Researcher: The surface in question is a largely hydrophobic stretch of strands and flanking loops on a sensory transduction regulator from Nocardioides. A helical minibinder of 63 residues covers it.

The target: MTEQDPAHRLLGLLADELHAADIPGWVLPPVGDAPAQLVVPIGDGDAPEEPTVLVCFLPGHDDPAVLQYMTVLDHDVPLAAVPTVARLLHLLNTNLVVTGFEVGETFSSVVFRHNQAVSVDPLDPAVVAWTLTMVAHAVVHYDALVAAACAGTEMAELSRSFAGIQAAIFAPDAPE

The starting binder: MKELERKLARIYLILLFQNPAVKEIIKELKDGGDYEEVEEEYKKLVKEIMEENKDIIKKILKL

Modeller: All structures and binding effects here are computed, not measured. Each variant is compared with the baseline, the best design so far.

Researcher: Binder Arg6 has no steady contact, and Ala9 grazes target Leu58. Could arginine 6 to glutamate with alanine 9 to glutamine boost binding?

Modeller: Yes, predicted binding improves, and both swaps enter the baseline. Glu6 hydrogen-bonds to target His61, and Gln9 rests against target Pro35. Each plausibly adds a foothold on the loops, though their contributions can't be separated.

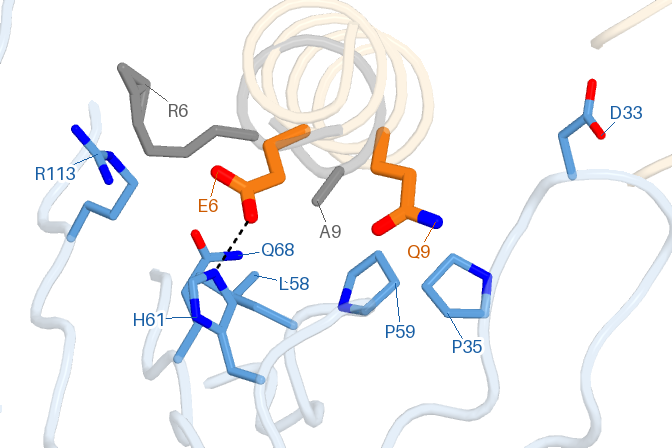
Arginine 6 to glutamate and alanine 9 to glutamine near target Pro35 and His61, with old side chains gray, new ones orange and target residues blue. Each close-up shows one of several predicted models, with close polar atoms joined by dashes; the text goes by what most predictions agree on, which may be fewer bonds.

Researcher: Binder Arg10 lies against target Arg113, positive beside positive. Is arginine 10 to aspartate enhancing, neutral or detrimental?

Modeller: Neutral in the prediction, so the baseline stays. Aspartate forms a salt bridge with Arg113, but perhaps that only offsets losing the long side chain's packing.

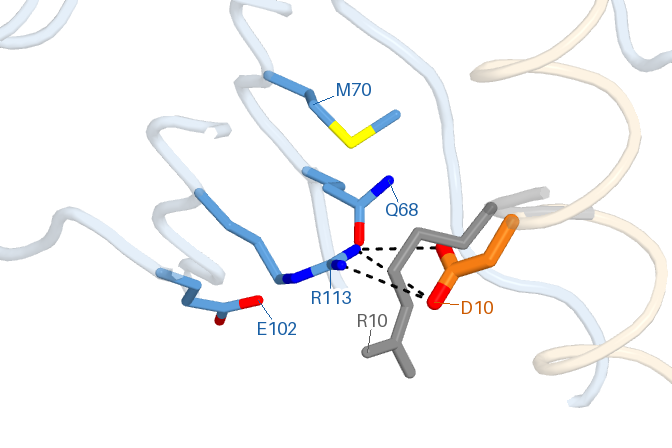
Arginine 10 to aspartate, with target Glu102 and Arg113.

Researcher: Binder Glu24, on the second helix, has no lasting target contact. Does glutamate 24 to asparagine weaken or strengthen binding?

Modeller: Neither; modelled binding is steady, and the swap is left out. Asparagine finds no partner either, which probably explains the indifference.

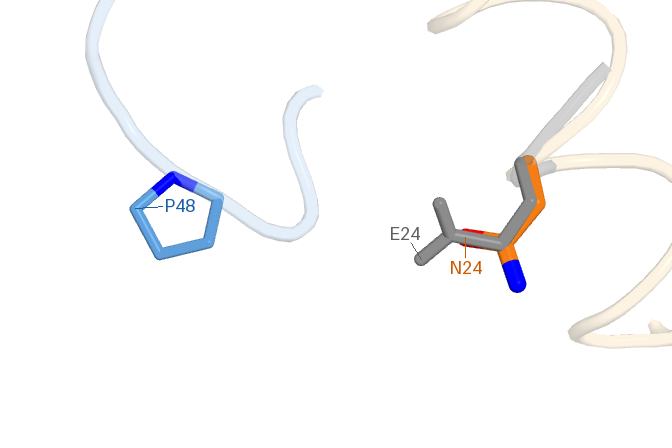
Glutamate 24 to asparagine, with target Pro48.

Researcher: On the third helix, binder Tyr35 touches target Val27 and hydrogen-bonds to its backbone, while Lys43 lies over target Pro29 and Val31. Does tyrosine 35 to phenylalanine with lysine 43 to asparagine enhance binding?

Modeller: No, predicted binding falls. Phe35 lacks the hydroxyl for that bond and shifts to target Leu28 and Pro29, while the shorter Asn43 keeps only Val31. Either loss could be responsible.

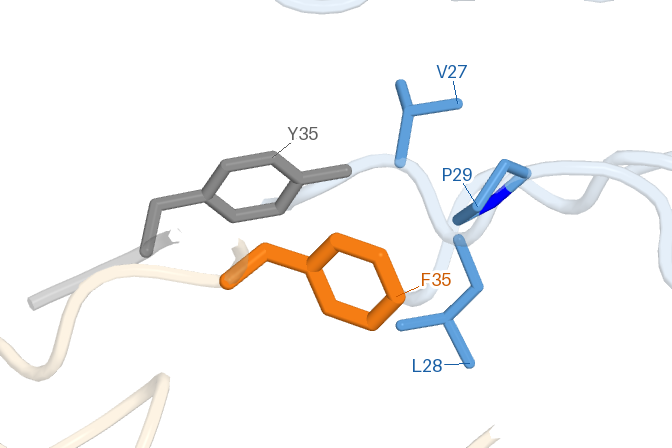
Tyrosine 35 to phenylalanine, with target Val27, Leu28 and Pro29.

Researcher: Binder Ile26 touches target Thr52, and Lys43 still covers target Pro29 and Val31. Does isoleucine 26 to serine with lysine 43 to methionine gain or lose affinity?

Modeller: It loses a great deal of predicted affinity, and no reliable bound arrangement emerges. Serine may strip away needed hydrophobic bulk, but methionine's part is unresolved.

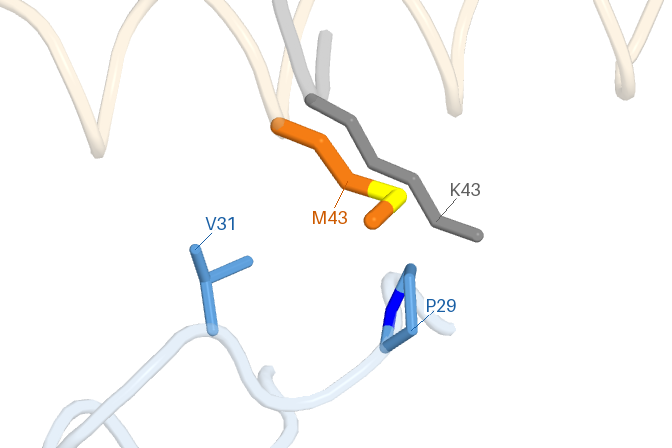
Lysine 43 to methionine, with target Pro29 and Val31.

Researcher: Binder Phe17, on the first helix, meets target Leu28, Val39 and Leu54. Could phenylalanine 17 to alanine boost binding?

Modeller: Yes, it likely does, and it joins the baseline. Alanine touches target Val72 instead. Elsewhere, binder Leu13 reaches target Pro35, and binder Tyr42 hydrogen-bonds to target Gln37. Removing the ring may let the helices settle better against the strands.

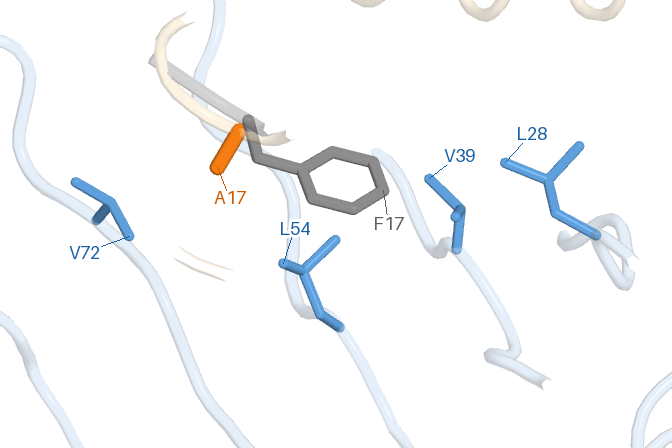
Phenylalanine 17 to alanine, with target Leu28, Val39, Leu54 and Val72.

Researcher: Binder Gln9 now touches target Pro35 and hydrogen-bonds to the backbone of target Phe57; binder Leu16 brushes target Gln37. How would you classify glutamine 9 to phenylalanine with leucine 16 to isoleucine?

Modeller: Strongly detrimental, by prediction. Phe9 spreads over target Pro35, Cys56, Leu58 and Pro59 but cannot make the hydrogen bond. Ile16 only skims target Ala34 and Gln37. The lost bond could matter, as could isoleucine's branching near the helix backbone.

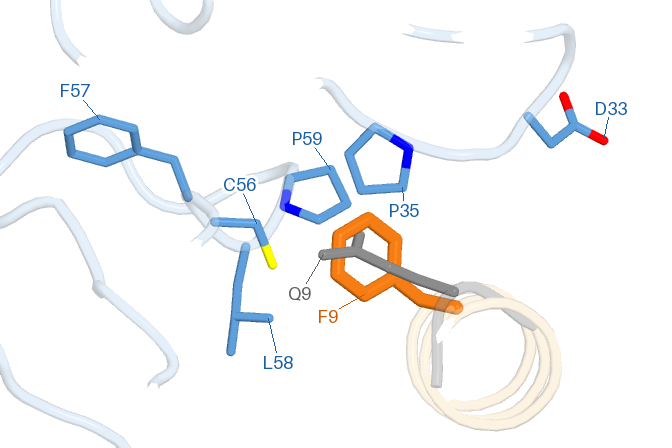
Glutamine 9 to phenylalanine, with target Pro35, Cys56, Phe57, Leu58 and Pro59.

Researcher: Binder Ile14 nestles among target Met70, Phe107 and Val111. Does isoleucine 14 to leucine weaken or strengthen binding?

Modeller: It weakens modelled binding. Leucine keeps Met70 and Phe107 but misses Val111, and binder Glu6 loses its bond to target His61. With the two side chains equal in size, shape seems to matter here.

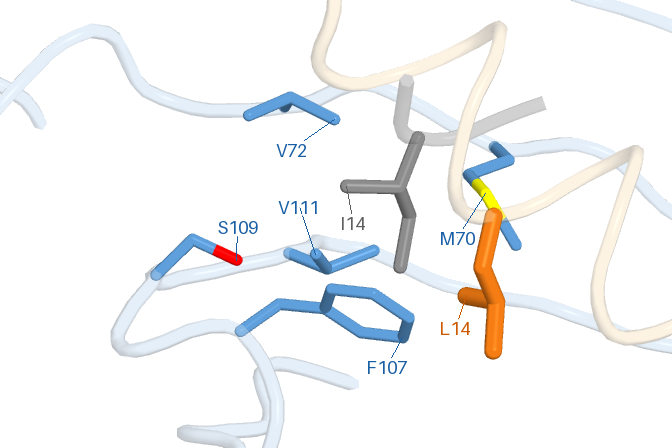
Isoleucine 14 to leucine, with target Met70, Phe107 and Val111.

Researcher: Binder Ile11 also leans on target Phe107. Does the isoleucine 11 to phenylalanine variant enhance binding?

Modeller: No, predicted binding is essentially unaltered, so isoleucine stays. The new ring meets Phe107 too, while binder Leu15 loses touch with it, perhaps trading one hydrophobic contact for another.

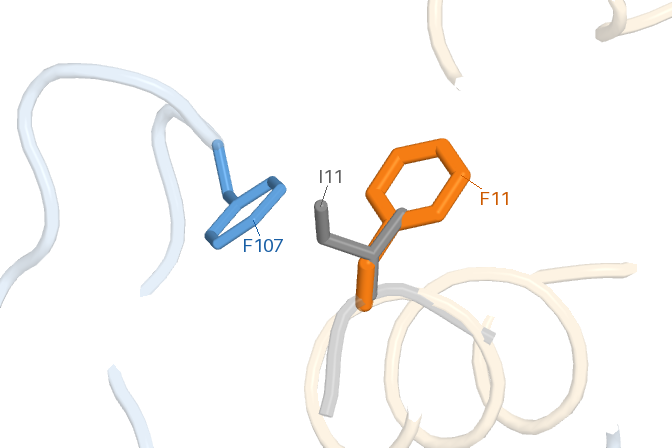
Isoleucine 11 to phenylalanine, with target Phe107.

Researcher: Binder Leu29 rests on target Trp26, and binder Glu39 on target Pro29. Is affinity gained or lost with leucine 29 to proline and glutamate 39 to proline?

Modeller: Predicted affinity drops sharply, with no dependable placement on the target. Proline cannot donate a helical backbone hydrogen bond, so either swap could distort its helix.

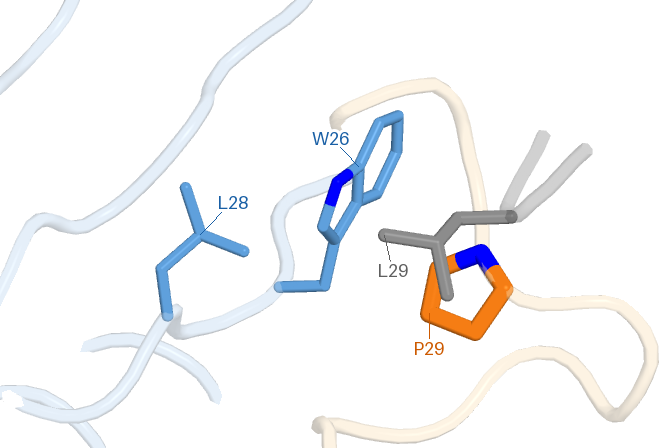
Leucine 29 to proline, with target Trp26 and Leu28.

Researcher: Binder Tyr42 covers target Leu28, Pro29 and Val31 and hydrogen-bonds to target Gln37. Could tyrosine 42 to phenylalanine boost binding?

Modeller: No, it likely reduces binding severely, leaving the complex uncertain. Only the hydroxyl is removed, which points to the Gln37 bond. The starting design docks without that bond, though, so it may not be the whole explanation.

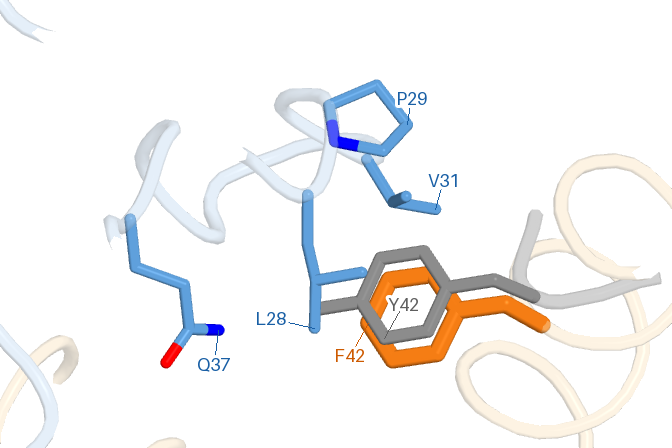
Tyrosine 42 to phenylalanine, with target Leu28, Pro29, Val31 and Gln37.

Researcher: Back to binder Lys43, over target Pro29 and Val31. Is lysine 43 to leucine alone enhancing, neutral or detrimental?

Modeller: Detrimental in the prediction. Leucine touches the same residues, so the contacts don't explain it. The earlier variants replacing this lysine also fall behind, although each includes another swap.

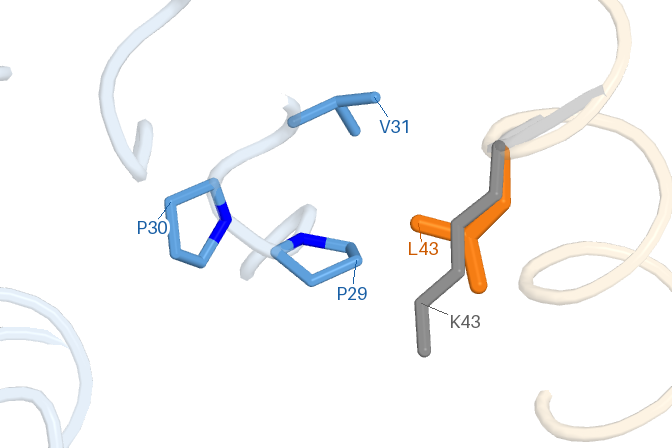
Lysine 43 to leucine, with target Pro29, Pro30 and Val31.

Researcher: Binder Glu39 touches target Pro29. Does glutamate 39 to tyrosine weaken or strengthen binding?

Modeller: It weakens computed binding greatly. Tyrosine keeps Pro29, reaches target Val27 and hydrogen-bonds to its backbone. But binder Arg10 parts from target Arg113, and binder Met50 from target Ala34, so the large ring may nudge the binder out of position.

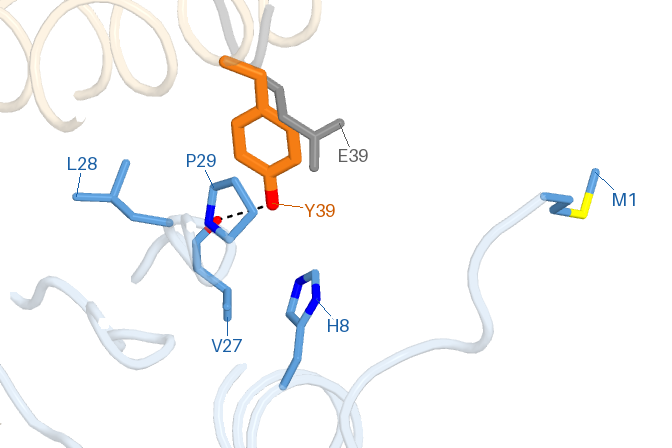
Glutamate 39 to tyrosine, with target Val27, Leu28 and Pro29.

Researcher: In this baseline, binder Ile26 sits against target Val39. Does isoleucine 26 to aspartate enhance binding?

Modeller: No, predicted binding falls steeply, and no convincing complex forms. Burying a charge against valine is probably costly. The serine variant also fits a need for hydrophobic bulk here.

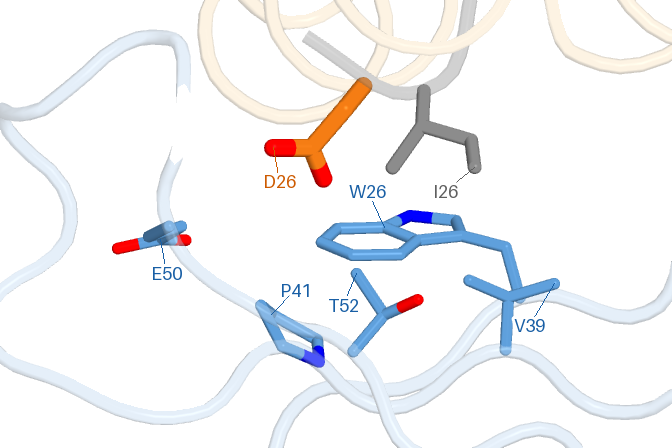
Isoleucine 26 to aspartate, laid onto the earlier design's pose, with target Trp26, Val39, Glu50 and Thr52.

Researcher: Take binder Glu39 again, against target Pro29. Does glutamate 39 to isoleucine gain or lose affinity?

Modeller: It gains predicted affinity and becomes the baseline. Isoleucine holds Pro29 and adds target Leu28. A compact hydrocarbon side chain appears to suit this nonpolar spot, without tyrosine's bulk or proline's strain on the helix.

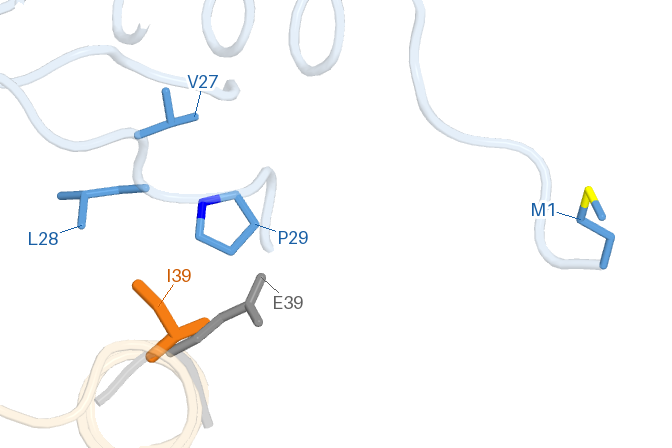
Glutamate 39 to isoleucine, with target Val27, Leu28 and Pro29.

Researcher: Binder Leu16 only grazes target Ala34 and Gln37. Could leucine 16 to threonine boost binding?

Modeller: No, it likely reduces binding. Threonine just skims Gln37, while binder Leu13 loses target Pro35 and binder Met50 loses target Asp33 and Ala34. Leucine may brace its neighbours better than threonine or isoleucine, which both branch near the backbone.

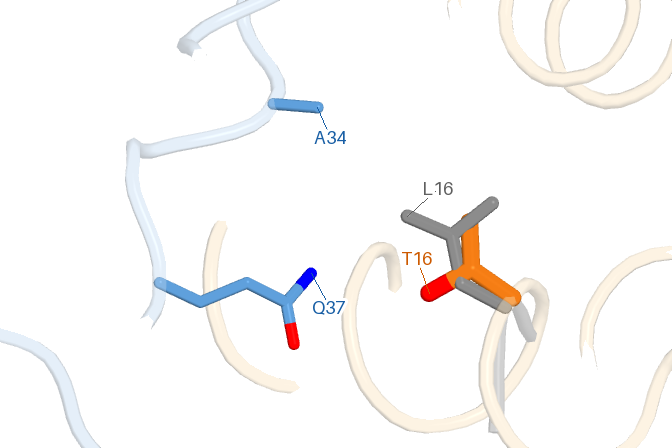
Leucine 16 to threonine, with target Ala34 and Gln37.

Researcher: Binder Val46 meets target Val31. How would you classify valine 46 to phenylalanine?

Modeller: Heavily detrimental, as modelled. The ring keeps Val31 and adds target Ala34, but binder Tyr42 and Lys43 both lose target Pro29. It may wedge the third helix away from that loop.

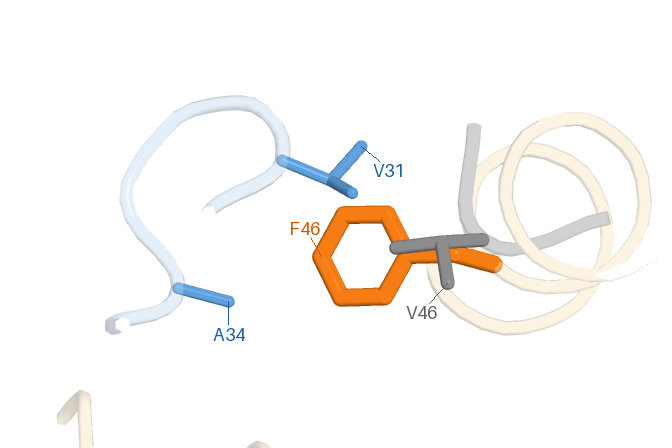
Valine 46 to phenylalanine, with target Val31 and Ala34.

Researcher: Binder Arg10 still presses against target Arg113, and binder Tyr12 lies on target Asp33 and Ala34. Does arginine 10 to aspartate with tyrosine 12 to glutamine weaken or strengthen binding?

Modeller: It strengthens predicted binding, and both swaps are kept. Asp10 forms a salt bridge with Arg113, Gln12 retains Ala34, and binder Leu13 gains target Cys56. Charge pairing and a slimmer side chain by the loop may work together. Aspartate alone is neutral on an earlier baseline, and glutamine is never isolated, so neither gets sole credit.

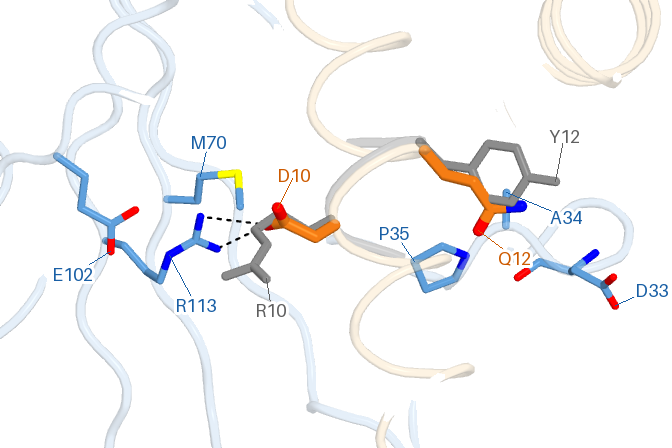
Arginine 10 to aspartate and tyrosine 12 to glutamine, with target Asp33, Ala34 and Arg113.

Researcher: Binder Lys23 forms salt bridges with target Glu49 and Asp74, and binder Val46 touches target Val31. Does lysine 23 to histidine with valine 46 to glycine enhance binding?

Modeller: No, predicted binding is far poorer, without a trustworthy docked structure. Histidine is shorter and mostly uncharged, while glycine removes a side chain and loosens helices. Either could account for it.

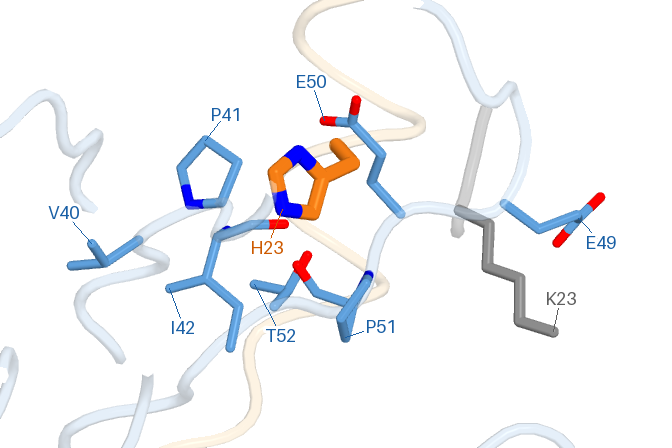
Lysine 23 to histidine, laid onto the earlier design's pose, with target Pro41, Glu49 and Glu50.

Researcher: Which design comes out best overall?

Modeller: The one carrying Glu6, Gln9, Asp10, Gln12, Ala17 and Ile39. Its predicted binding is far better than the starting binder's, and its interface is modelled with confidence.

Its sequence: MKELEEKLQDIQLILLAQNPAVKEIIKELKDGGDYEEVIEEYKKLVKEIMEENKDIIKKILKL

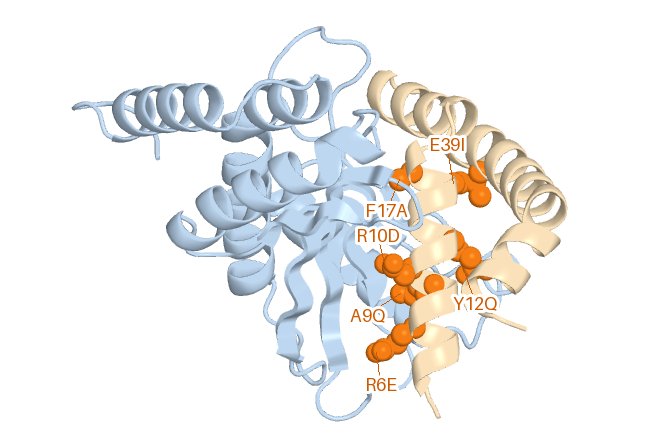
The whole final complex, with the target pale blue, the binder pale orange and side chains that differ from the start as orange spheres.

Researcher: What does this target want from a binder?

Modeller: The predictions favor closely fitted hydrophobic contacts with polar anchors around them. On the first helix, that means binder Ile11, Ile14 and Leu15 around target Phe107, Leu13 against target Met70, a supporting Leu16 and a small Ala17 by target Val72. Binder Gln9 bonding to the target backbone and Asp10 facing target Arg113 are favored too, though each helps only as part of a paired swap.

On the second helix, they favor hydrophobic binder Ile26 and Leu29 against target Val39 and Trp26, with binder Lys23 and Lys30 facing acidic target residues. On the third, binder Ile39, Tyr42, Lys43 and Val46 follow the target from Leu28 to Val31, with the hydroxyls of binder Tyr35 and Tyr42 bonding to target Val27 and Gln37.

They disfavor large rings at binder positions 17, 39 and 46, a negative charge at 26, removing Tyr42's hydroxyl and, probably, putting proline or glycine into the helices. Extra contacts are expected to help only when the rest of the interface stays seated.